The target is a bacterial protein of the NIPSNAP family, or possibly one domain of it. The binder is an antibody Fv that sits on a mostly helical face and the edge of a neighbouring strand.

Target sequence: MITCVIEYDIDPFQIQEFTRYAQAWPTIIERCGGDLTGYYVPHEGATTHGLALINFPSLAAYEQYRQALRQDPDAQKNIEFSRQTRCIRKECRSFLRRV

Starting Fv: VH: DVQLQESGPSLVKPSQTLSLTCSVTGDSISRGLWSWIRKFPGNRLEYMGYVIMGGRTRYNPSLKSRISITRDTSKNQYYLDLNSVTTEDTATYYCANDGSIYWGQGTLVTVSA VL: DIVLTQSPATLSVTPGNSVSLSCRASQSIYTTLHWYQQKSHESPRLLIKYADELLSGIPSRFRGRGRGTRFRLSINSVETEDFGMYFCQQTAQRILTFGGGTKLEIK

The predicted pose of the binder on its target:
Amino acid sequence: MITCVIEYDIDPFQIQEFTRYAQAWPTIIERCGGDLTGYYVPHEGATTHGLALINFPSLAAYEQYRQALRQDPDAQKNIEFSRQTRCIRKECRSFLRRV
Amino acid sequence: DVQLQESGPSLVKPSQTLSLTCSVTGDSISRGLWSWIRKFPGNRLEYMGYVIMGGRTRYNPSLKSRISITRDTSKNQYYLDLNSVTTEDTATYYCANDGSIYWGQGTLVTVSA
Amino acid sequence: DIVLTQSPATLSVTPGNSVSLSCRASQSIYTTLHWYQQKSHESPRLLIKYADELLSGIPSRFRGRGRGTRFRLSINSVETEDFGMYFCQQTAQRILTFGGGTKLEIK
């Protein structure tokens, strides 16, 4: 079991757009095979940091998930929305194992 | 073209388990999100829950532990079990795919003595 | 839970006239709001995704608007085939919820 940790640096003038982006993902991620723990937007403290946690049984499952996202029209529209609004300044993706 | 079809009894007695089958053609249920939705008399819709890859499920909290959604990928079918039914569970039950683009025709289940 | 309140409950219209249906969310869902039509003896049909994105094959007389907590579905020049139930749905939170519906009927 591994966790894909996505850390976002969010444009502070586009927090609402990032929230729309995040709110569209839950059912899309699940139908494409990701086990979403949650999407998180800034509340207090760091004002431009976002986080998503998605679990997979293996990296092979993650690869299948990525392919499913490429074929999912709603996923592609949501990605395009993020590109058009530029709400995400930087995205870092890590794969961690629970101990 | 994805097609979904509900099947099961149209009459269930109170306190029994309501059991329905959704048969899917045109796509594999091994992937995606496969849901049950019901429409009460008076036209209110309730999203009951869904099953996804690996057999994982998410249920409407209002149904608590009464609901179970399962699947058989070899038959390309998924199932609804609703325990301890009352007359308030009388509704038309629909199965639907992810994004609710394709729906079954619906099956009326009446809960009556 | 996010509660969606639709109004009016029933809307009577003469074909050719235009109508507007309302959906209000109990908390902000930005634009994660979808519209369904259900005609008599038919299953629901998705019309609009994400407040304003019309699905392929849906007539252009349908238009969605809104963000946050207030959303509207407009139908310009209602046709006889448009009569039936209309539901809004949110997907901002799991579990998903529907509004109570608006019945569009012939005047």
């Amino acid at each position: 079991m591994i966790t894909c940790v996505i850390e976002y640096d969010i444009d502070p003038f586009q927090i609402q757009e990032f929230t729309r982006y995040a709110q569209a993902w839950p059912t899309i991620i699940e139908r494409c095979g990701g086990d979403l723990t949650g999407y998180y937007v800034p509340h207090e403290g760091a004002t431009t940091h976002g986080l998503a946690l998605i679990n997979f049984p293996s990296l092979a499952a993650y690869e299948q998930y990525r392919q499913a996202l490429r074929q999912d029209p709603d996923a592609q529209k949501n990605i395009e929305f993020s590109r058009q609004t530029r709400c995400i300044r930087k995205e870092c993706r890590s794969f961690l194992r629970r101990v | 073209d994805v097609q979904l079809q509900e099947s099961g009894p149209s009459l269930v007695k109170p306190s029994q388990t309501l059991s329905l089958t959704c048969s899917v053609t045109g796509d594999s249920i091994s992937r995606g999100l496969w849901s049950w939705i019901r429409k009460f008399p008076g036209n209110r819709l309730e999203y009951m829950g869904y099953v996804i890859m690996g057999g994982r499920t998410r249920y409407n909290p209002s149904l608590k532990s009464r609901i179970s959604i399962t699947r058989d990928t070899s038959k390309n079918q998924y199932y609804l079990d609703l325990n301890s039914v009352t007359t308030e569970d009388t509704a038309t039950y629909y199965c639907a795919n992810d994004g609710s683009i394709y729906w079954g025709q619906g099956t009326l289940v009446t809960v009556s003595a | 839970d996010i509660v969606l309140t639709q109004s009016p409950a029933t809307l009577s219209v003469t074909p050719g006239n235009s109508v507007s249906l309302s959906c209000r969310a109990s908390q902000s869902i930005y634009t994660t709001l979808h519209w369904y039509q259900q005609k008599s003896h038919e299953s629901p049909r998705l019309l609009i995704k994400y407040a304003d994105e019309l699905l392929s094959g849906i007539p252009s007389r349908f238009r969605g608007r809104g963000r946050g907590t207030r959303f509207r579905l407009s139908i310009n020049s209602v046709e006889t085939e448009d009569f039936g139930m209309y539901f809004c749905q949110q997907t901002a939170q799991r579990i998903l919820t529907f509004g109570g519906g608006t019945k569009l009927e012939i005047k």

The site centres on the target helix carrying R20, Q23, T27, E30 and R31. VH covers the end of this helix and the turn into the strand at D35, while VL lies along the helix and reaches D74 and K77. Numbering is sequential along each chain. Binder residues are marked VH or VL, and unmarked residues belong to the target.

All structures and all shifts in binding here come from computation, not experiment. Each round is compared with the parent sequence, the best design up to that point.

## Round 1: VL 96

The change is L to N at VL position 96, in CDR-L3, where the leucine rests against T27. Computed binding holds level, and the parent sequence stays. The asparagine finds no lasting partner, and VL Y30 loses touch with Q16, so neither contact seems to contribute much.

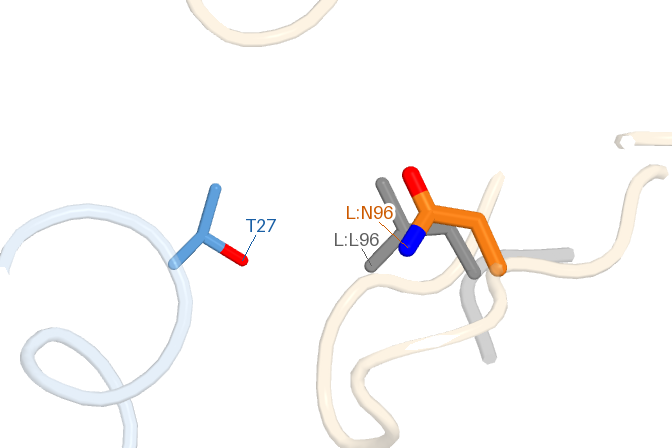
VL L to N at position 96 beside T27, with the old side chain gray, the new one orange and target residues blue. Only one of the repeated predictions is pictured each time, with dashes for its possible hydrogen bonds; the description keeps to bonds found in a majority of the models.

## Round 2: VH 32

G becomes V at VH position 32, in CDR-H1. The glycine makes a backbone-to-backbone hydrogen bond with R31. The variant is far inferior by the score and is dropped. No reliable pose emerges. A branched side chain probably crowds this close approach, or disfavours a backbone shape that glycine adopts easily.

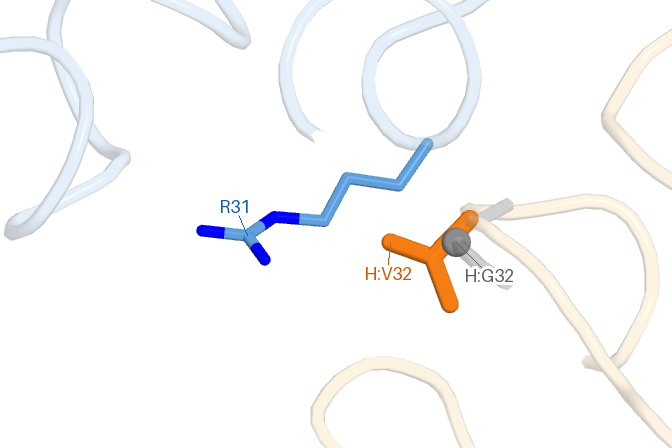
VH G to V at position 32, with R31.

## Round 3: VH 52, VL 32 and VL 94

Three changes come together: I to A at VH position 52, T to V at VL position 32, and R to K at VL position 94. The isoleucine lies against E30 and the threonine against Q23. The arginine contacts P26 and L36 and forms a salt bridge with E30.

Computed binding goes up, and this becomes the parent sequence. VH A52 only grazes E30, VL V32 settles on A24, and VL K94 hydrogen-bonds to the L36 backbone. VH R56 gains a salt bridge to E30 and VH R58 one to D35, while VL Y50 meets D74 and the Q16 contacts disappear. Smaller side chains may let the VH arginines engage the acidic patch more fully, but no single change can be credited.

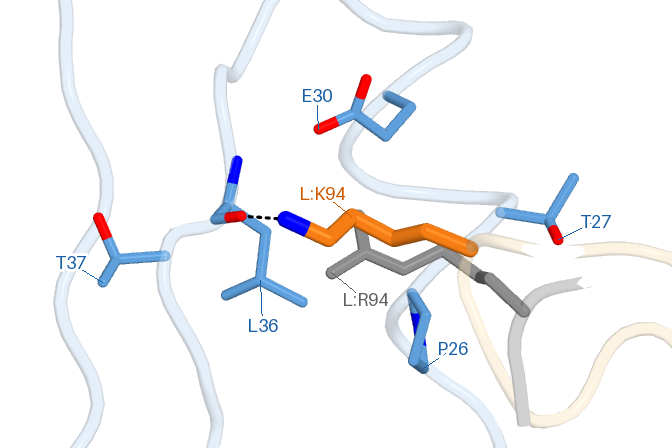
VL R to K at position 94, with P26, T27, E30, L36 and T37.

## Round 4: VH 33, VH 50 and VL 92

This round makes L to S at VH position 33, Y to I at VH position 50, and A to V at VL position 92. The leucine covers E30 and R31, the tyrosine hydrogen-bonds to E30, and the alanine brushes Q23 and P26.

Computed binding falls steeply, so the parent sequence stands. The complex cannot be placed with confidence. Lost support around E30 or added bulk at VL 92 could each be responsible.

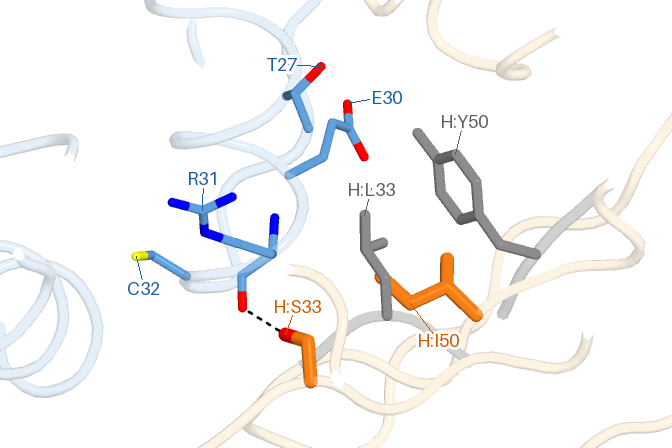
VH L to S at position 33 and Y to I at position 50, with T27, E30, R31 and C32.

## Round 5: VL 28

The change is S to T at VL position 28, whose backbone hydrogen-bonds to Q23. By the score the two designs are about equal, and the serine stays. Threonine keeps the same bond, as expected for a contact made through the main chain.

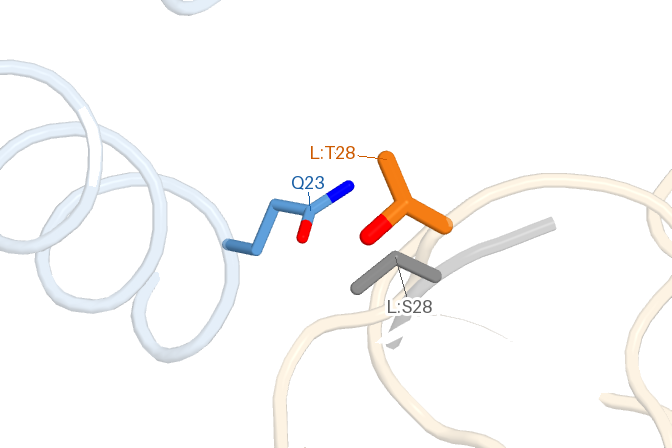
VL S to T at position 28, with Q23.

## Round 6: VL 96

L becomes V at VL position 96, where the leucine now only skims T27. Computed binding is essentially unchanged, and the change is not kept. Valine skims T27 too. Together with round 1, this suggests a tolerant position.

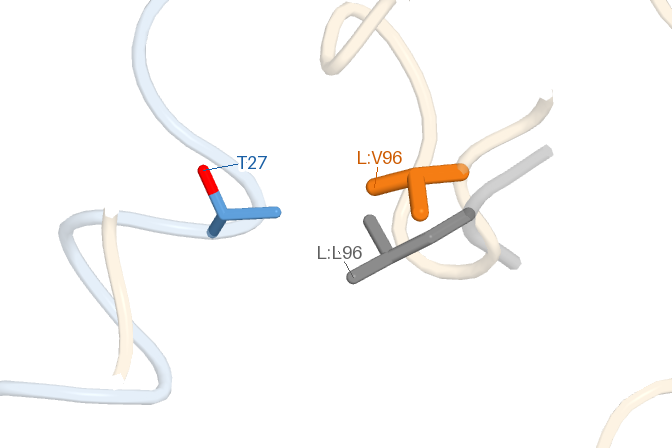
VL L to V at position 96, with T27.

## Round 7: VH 33 and VL 53

L to H at VH position 33 is paired with E to N at VL position 53. The leucine sits against E30 and R31. The glutamate forms a salt bridge with K77 but also lies near the like-charged D74.

The pair is much inferior by the score and is discarded. No dependable pose is found. A polar ring replaces a hydrophobic contact and the charge facing K77 is gone, and either could explain the loss.

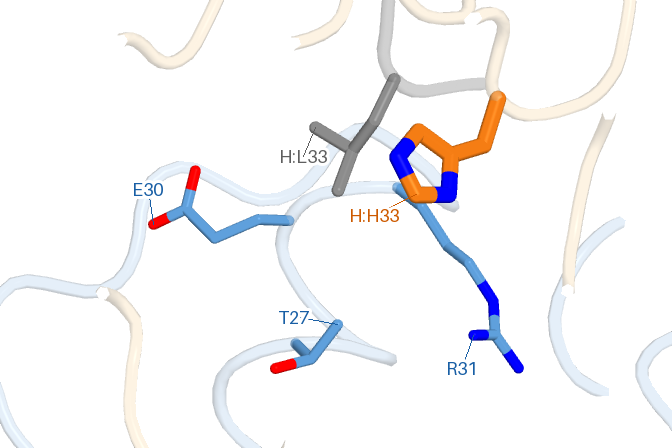
VH L to H at position 33, with T27, E30 and R31.

## Round 8: VH 50 and VH 98

The changes are Y to S at VH position 50 and D to G at VH position 98, in CDR-H3. The tyrosine donates a hydrogen bond to E30, and the aspartate lies against R31.

Computed binding goes down, and neither is kept. Serine no longer reaches the target, and glycine makes only glancing contact with T27 and R31. VL K94 picks up salt bridges to E30 and D35, which apparently do not make up for the shortened side chains.

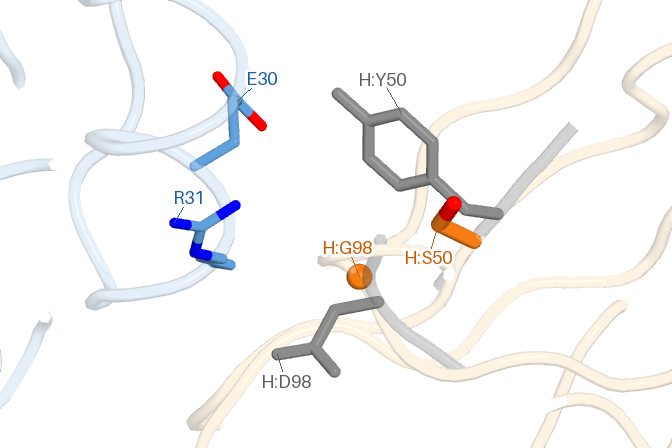
VH D to G at position 98 and Y to S at position 50, with E30 and R31.

## Round 9: VH 52 and VH 58

Here A becomes L at VH position 52, and R becomes M at VH position 58. The alanine is just within reach of E30, and the arginine bridges both E30 and D35.

The variant is inferior by the score, leaving the parent sequence in place. Leucine presses on E30, methionine has no stable contact, and VH Y50 loses its hydrogen bond, although VL K94 again pairs with both acids. Bulk beside E30, the missing positive charge, or both may be the cause.

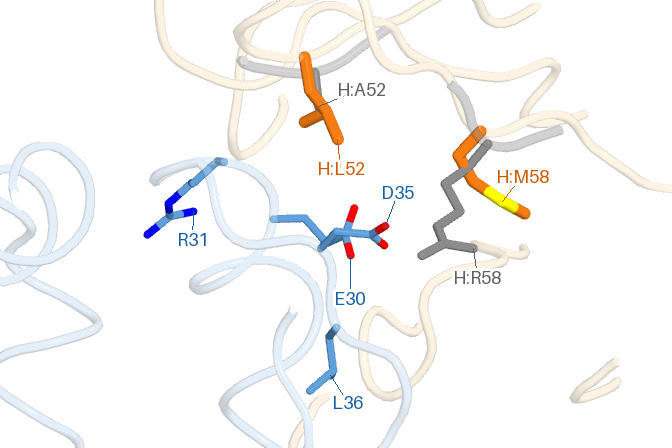
VH R to M at position 58 and A to L at position 52, with E30, R31, D35 and L36.

## Round 10: VL 31

The change is T to D at VL position 31, a CDR-L1 residue with no consistent target contact. Computed binding goes up sharply, and the variant becomes the parent sequence.

The aspartate forms a salt bridge with R20, and VL A92 closes on Q23. Like-charge approaches between VL R67 and R20 and between VL E53 and D74 also vanish. Round 5 produces those same side effects without benefit, so the new salt bridge is the likely source of the gain.

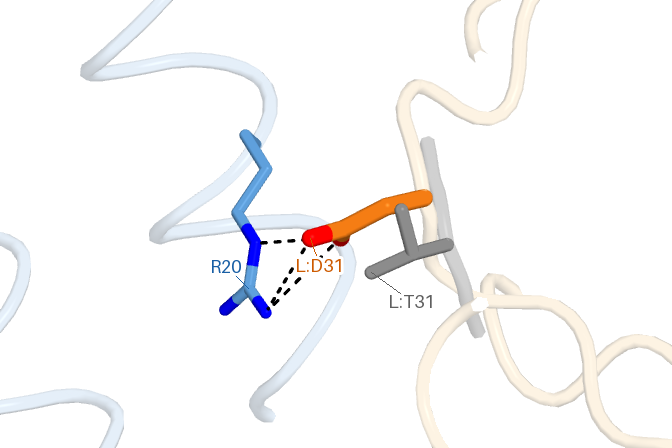
VL T to D at position 31, with R20.

## Round 11: VH 58

R becomes K at VH position 58. The arginine pairs with E30 and D35 and hydrogen-bonds to the L36 backbone. The score barely moves, and arginine is retained.

Lysine holds none of these contacts steadily, while VL K94 gains a bridge to E30. Positive charge near the acidic patch may matter more than the exact pairing, which also fits the loss in round 9.

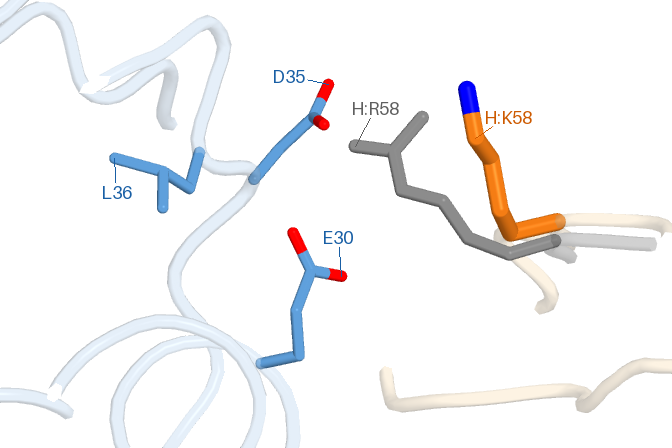
VH R to K at position 58, with E30, D35 and L36.

## Round 12: VL 30

The change is Y to P at VL position 30, where the ring lies on R20. Computed binding stays about the same, as does the parent sequence. Proline touches both R20 and Q23, while VL A92 slips off Q23. The aromatic ring appears dispensable.

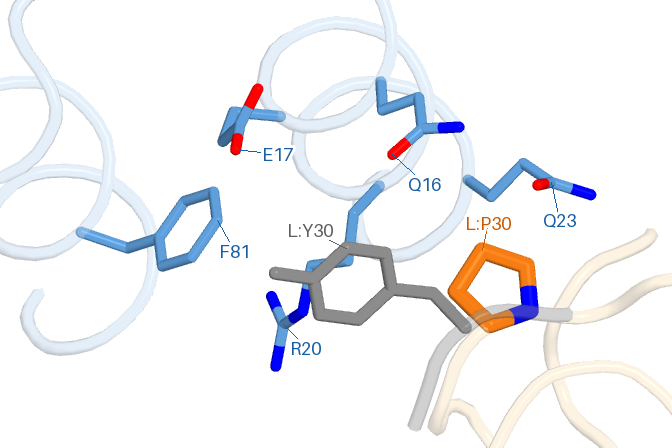
VL Y to P at position 30, with Q16, E17, R20, Q23 and F81.

## Round 13: VH 98 and VL 31

D becomes N at VH position 98, and D becomes A at VL position 31. The first aspartate rests on R31, and the second pairs with R20.

Computed binding goes down, so both aspartates stay. Asparagine hardly meets R31, alanine loses R20, and VH L33 leaves E30. New contacts with C32 and T27 do not compensate. Given round 10, the broken R20 bridge probably explains at least part of the drop.

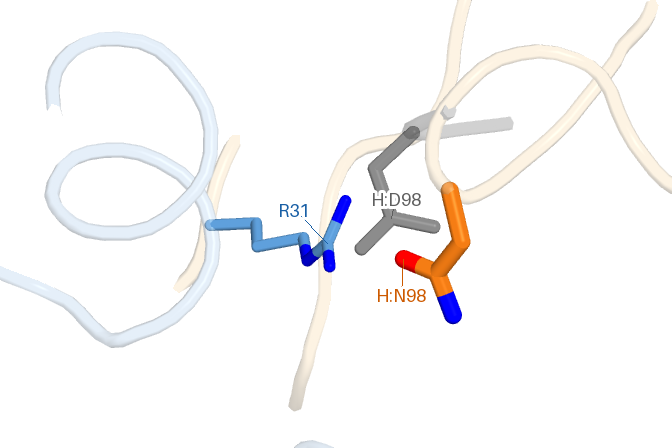
VH D to N at position 98, with R31.

## Round 14: VL 49, 50 and 92

VL takes K to L at position 49, Y to F at position 50, and A to D at position 92. The framework lysine forms a salt bridge with D74, the tyrosine leans on that same residue, and the alanine contacts Q23.

By the score this design is far inferior, and it is set aside. Its pose is too uncertain to read. D74 may be left without a polar partner, or a carboxylate may fit poorly at VL 92.

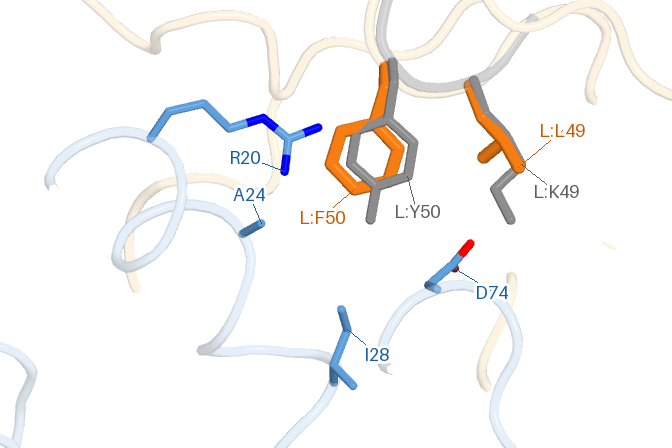
VL Y to F at position 50 and K to L at position 49, laid onto the earlier design's pose, with R20, A24, I28 and D74.

## Round 15: VH 33, VL 28 and VL 93

The changes are L to F at VH position 33, S to G at VL position 28, and Q to I at VL position 93. The leucine contacts E30 and R31, the serine backbone bonds to Q23, and the glutamine grazes P26 and T27.

Computed binding declines, and none is carried forward. Phenylalanine adds contact with T27, glycine keeps the backbone bond, and isoleucine grazes P26. VL V91 is not yet present; the threonine there meets T27, while VL V32 lifts off A24. These contacts give no clear explanation for the loss.

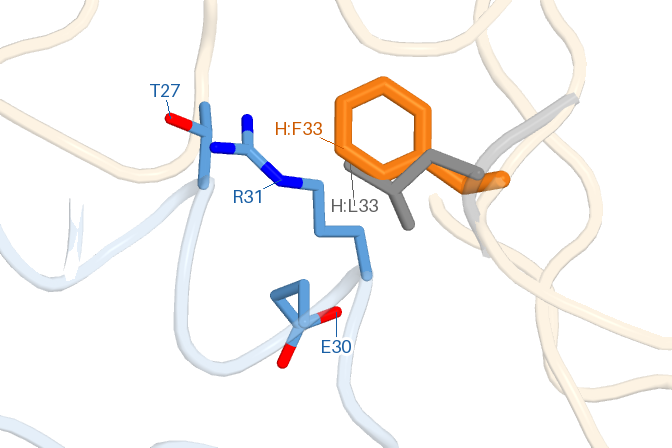
VH L to F at position 33, with T27, E30 and R31.

## Round 16: VL 53 and VL 91

E becomes D at VL position 53, and T becomes V at VL position 91. The glutamate lies along K77 in a salt bridge, and the threonine lightly touches Q23 and T27.

The pair is superior by the score and becomes the parent sequence. Aspartate keeps the K77 bridge, and valine makes the same light contacts. A shorter acid has less flexibility to lose on binding, but the contacts do not reveal which change helps.

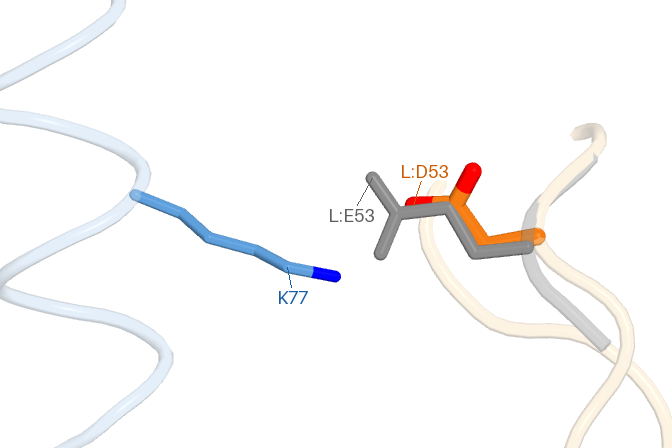
VL E to D at position 53, with K77.

## Round 17: VH 54 and VL 30

G to Y at VH position 54 comes with Y to S at VL position 30. The CDR-H2 glycine has no regular target contact, and the VL tyrosine rests on R20.

Computed binding goes up, and both changes enter the parent sequence. VH Y54 reaches fresh surface, lying against P57 and A61 and hydrogen-bonding to Q64. VL S30 still touches R20 and adds a hydrogen bond to Q23, while VL D31 draws against R20. Either the wider footprint or the closer CDR-L1 fit could account for the gain.

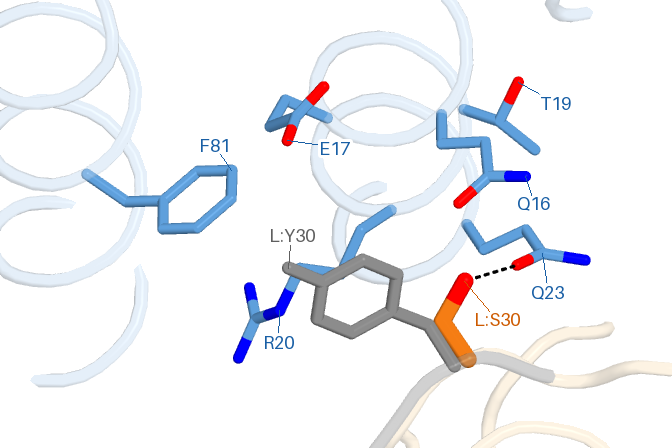
VL Y to S at position 30, with Q16, E17, T19, R20, Q23 and F81.

## Round 18: VL 92

The change is A to Y at VL position 92, where the alanine just brushes Q23 and P26. Computed binding drops a long way, and alanine stays.

Tyrosine contacts Q23, and VL K94 gains a bridge to E30, but CDR-L1 loses the VL S28 bond to Q23, the VL S30 contact with R20 and the VL V32 contact with A24. The ring probably wedges that loop away from the helix. Limited room here would also fit rounds 4 and 14.

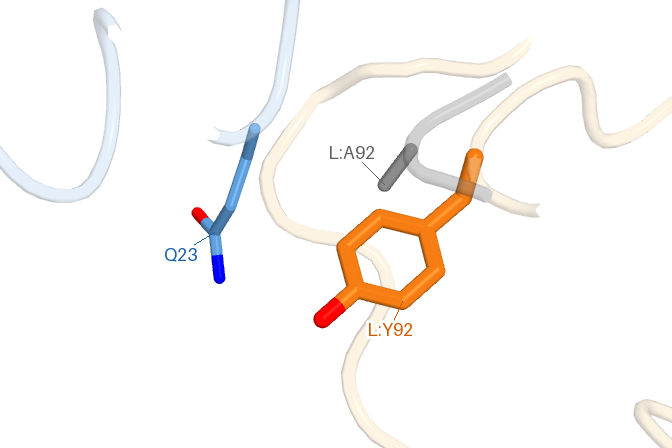
VL A to Y at position 92, with Q23.

## What this target wants

The best design is the one from round 17, far superior to the start by the score and with a confidently predicted interface. It carries VH A52 and Y54, and VL S30, D31, V32, D53, V91 and K94.

Its sequence: VH: DVQLQESGPSLVKPSQTLSLTCSVTGDSISRGLWSWIRKFPGNRLEYMGYVAMYGRTRYNPSLKSRISITRDTSKNQYYLDLNSVTTEDTATYYCANDGSIYWGQGTLVTVSA VL: DIVLTQSPATLSVTPGNSVSLSCRASQSISDVLHWYQQKSHESPRLLIKYADDLLSGIPSRFRGRGRGTRFRLSINSVETEDFGMYFCQQVAQKILTFGGGTKLEIK

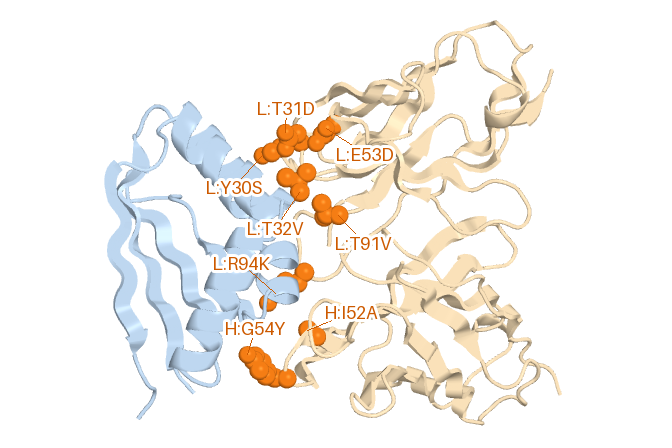
The whole final complex, with the target pale blue, the binder pale orange and side chains that differ from the start as orange spheres.

The predictions favor matching the target's charges patch by patch. The clearest single gain comes from an acid at VL 31 facing R20. The best design also has an acid at VL 53 for K77 and a lysine at VL 49 for D74. Around E30 and D35 it places VH R56, VH R58 and VL K94, with lysine tolerated at VH 58.

At the end of the helix, the predictions favor glycine at VH 32 for the backbone bond to R31. They also support keeping VH L33, Y50 and D98, though these are only ever replaced alongside other changes. An aromatic residue at VH 54 reaching P57, A61 and Q64, a small polar one at VL 30 and alanine at VH 52 each belong to a favorable combination. VL 28 and VL 96 accept modest substitutions with little effect.

The changes to avoid are added bulk at VH 32 or VL 92 and, less certainly, removal of the charges facing the target's charged residues. An extra contact is not enough to raise computed binding when it comes at the expense of neighbouring ones.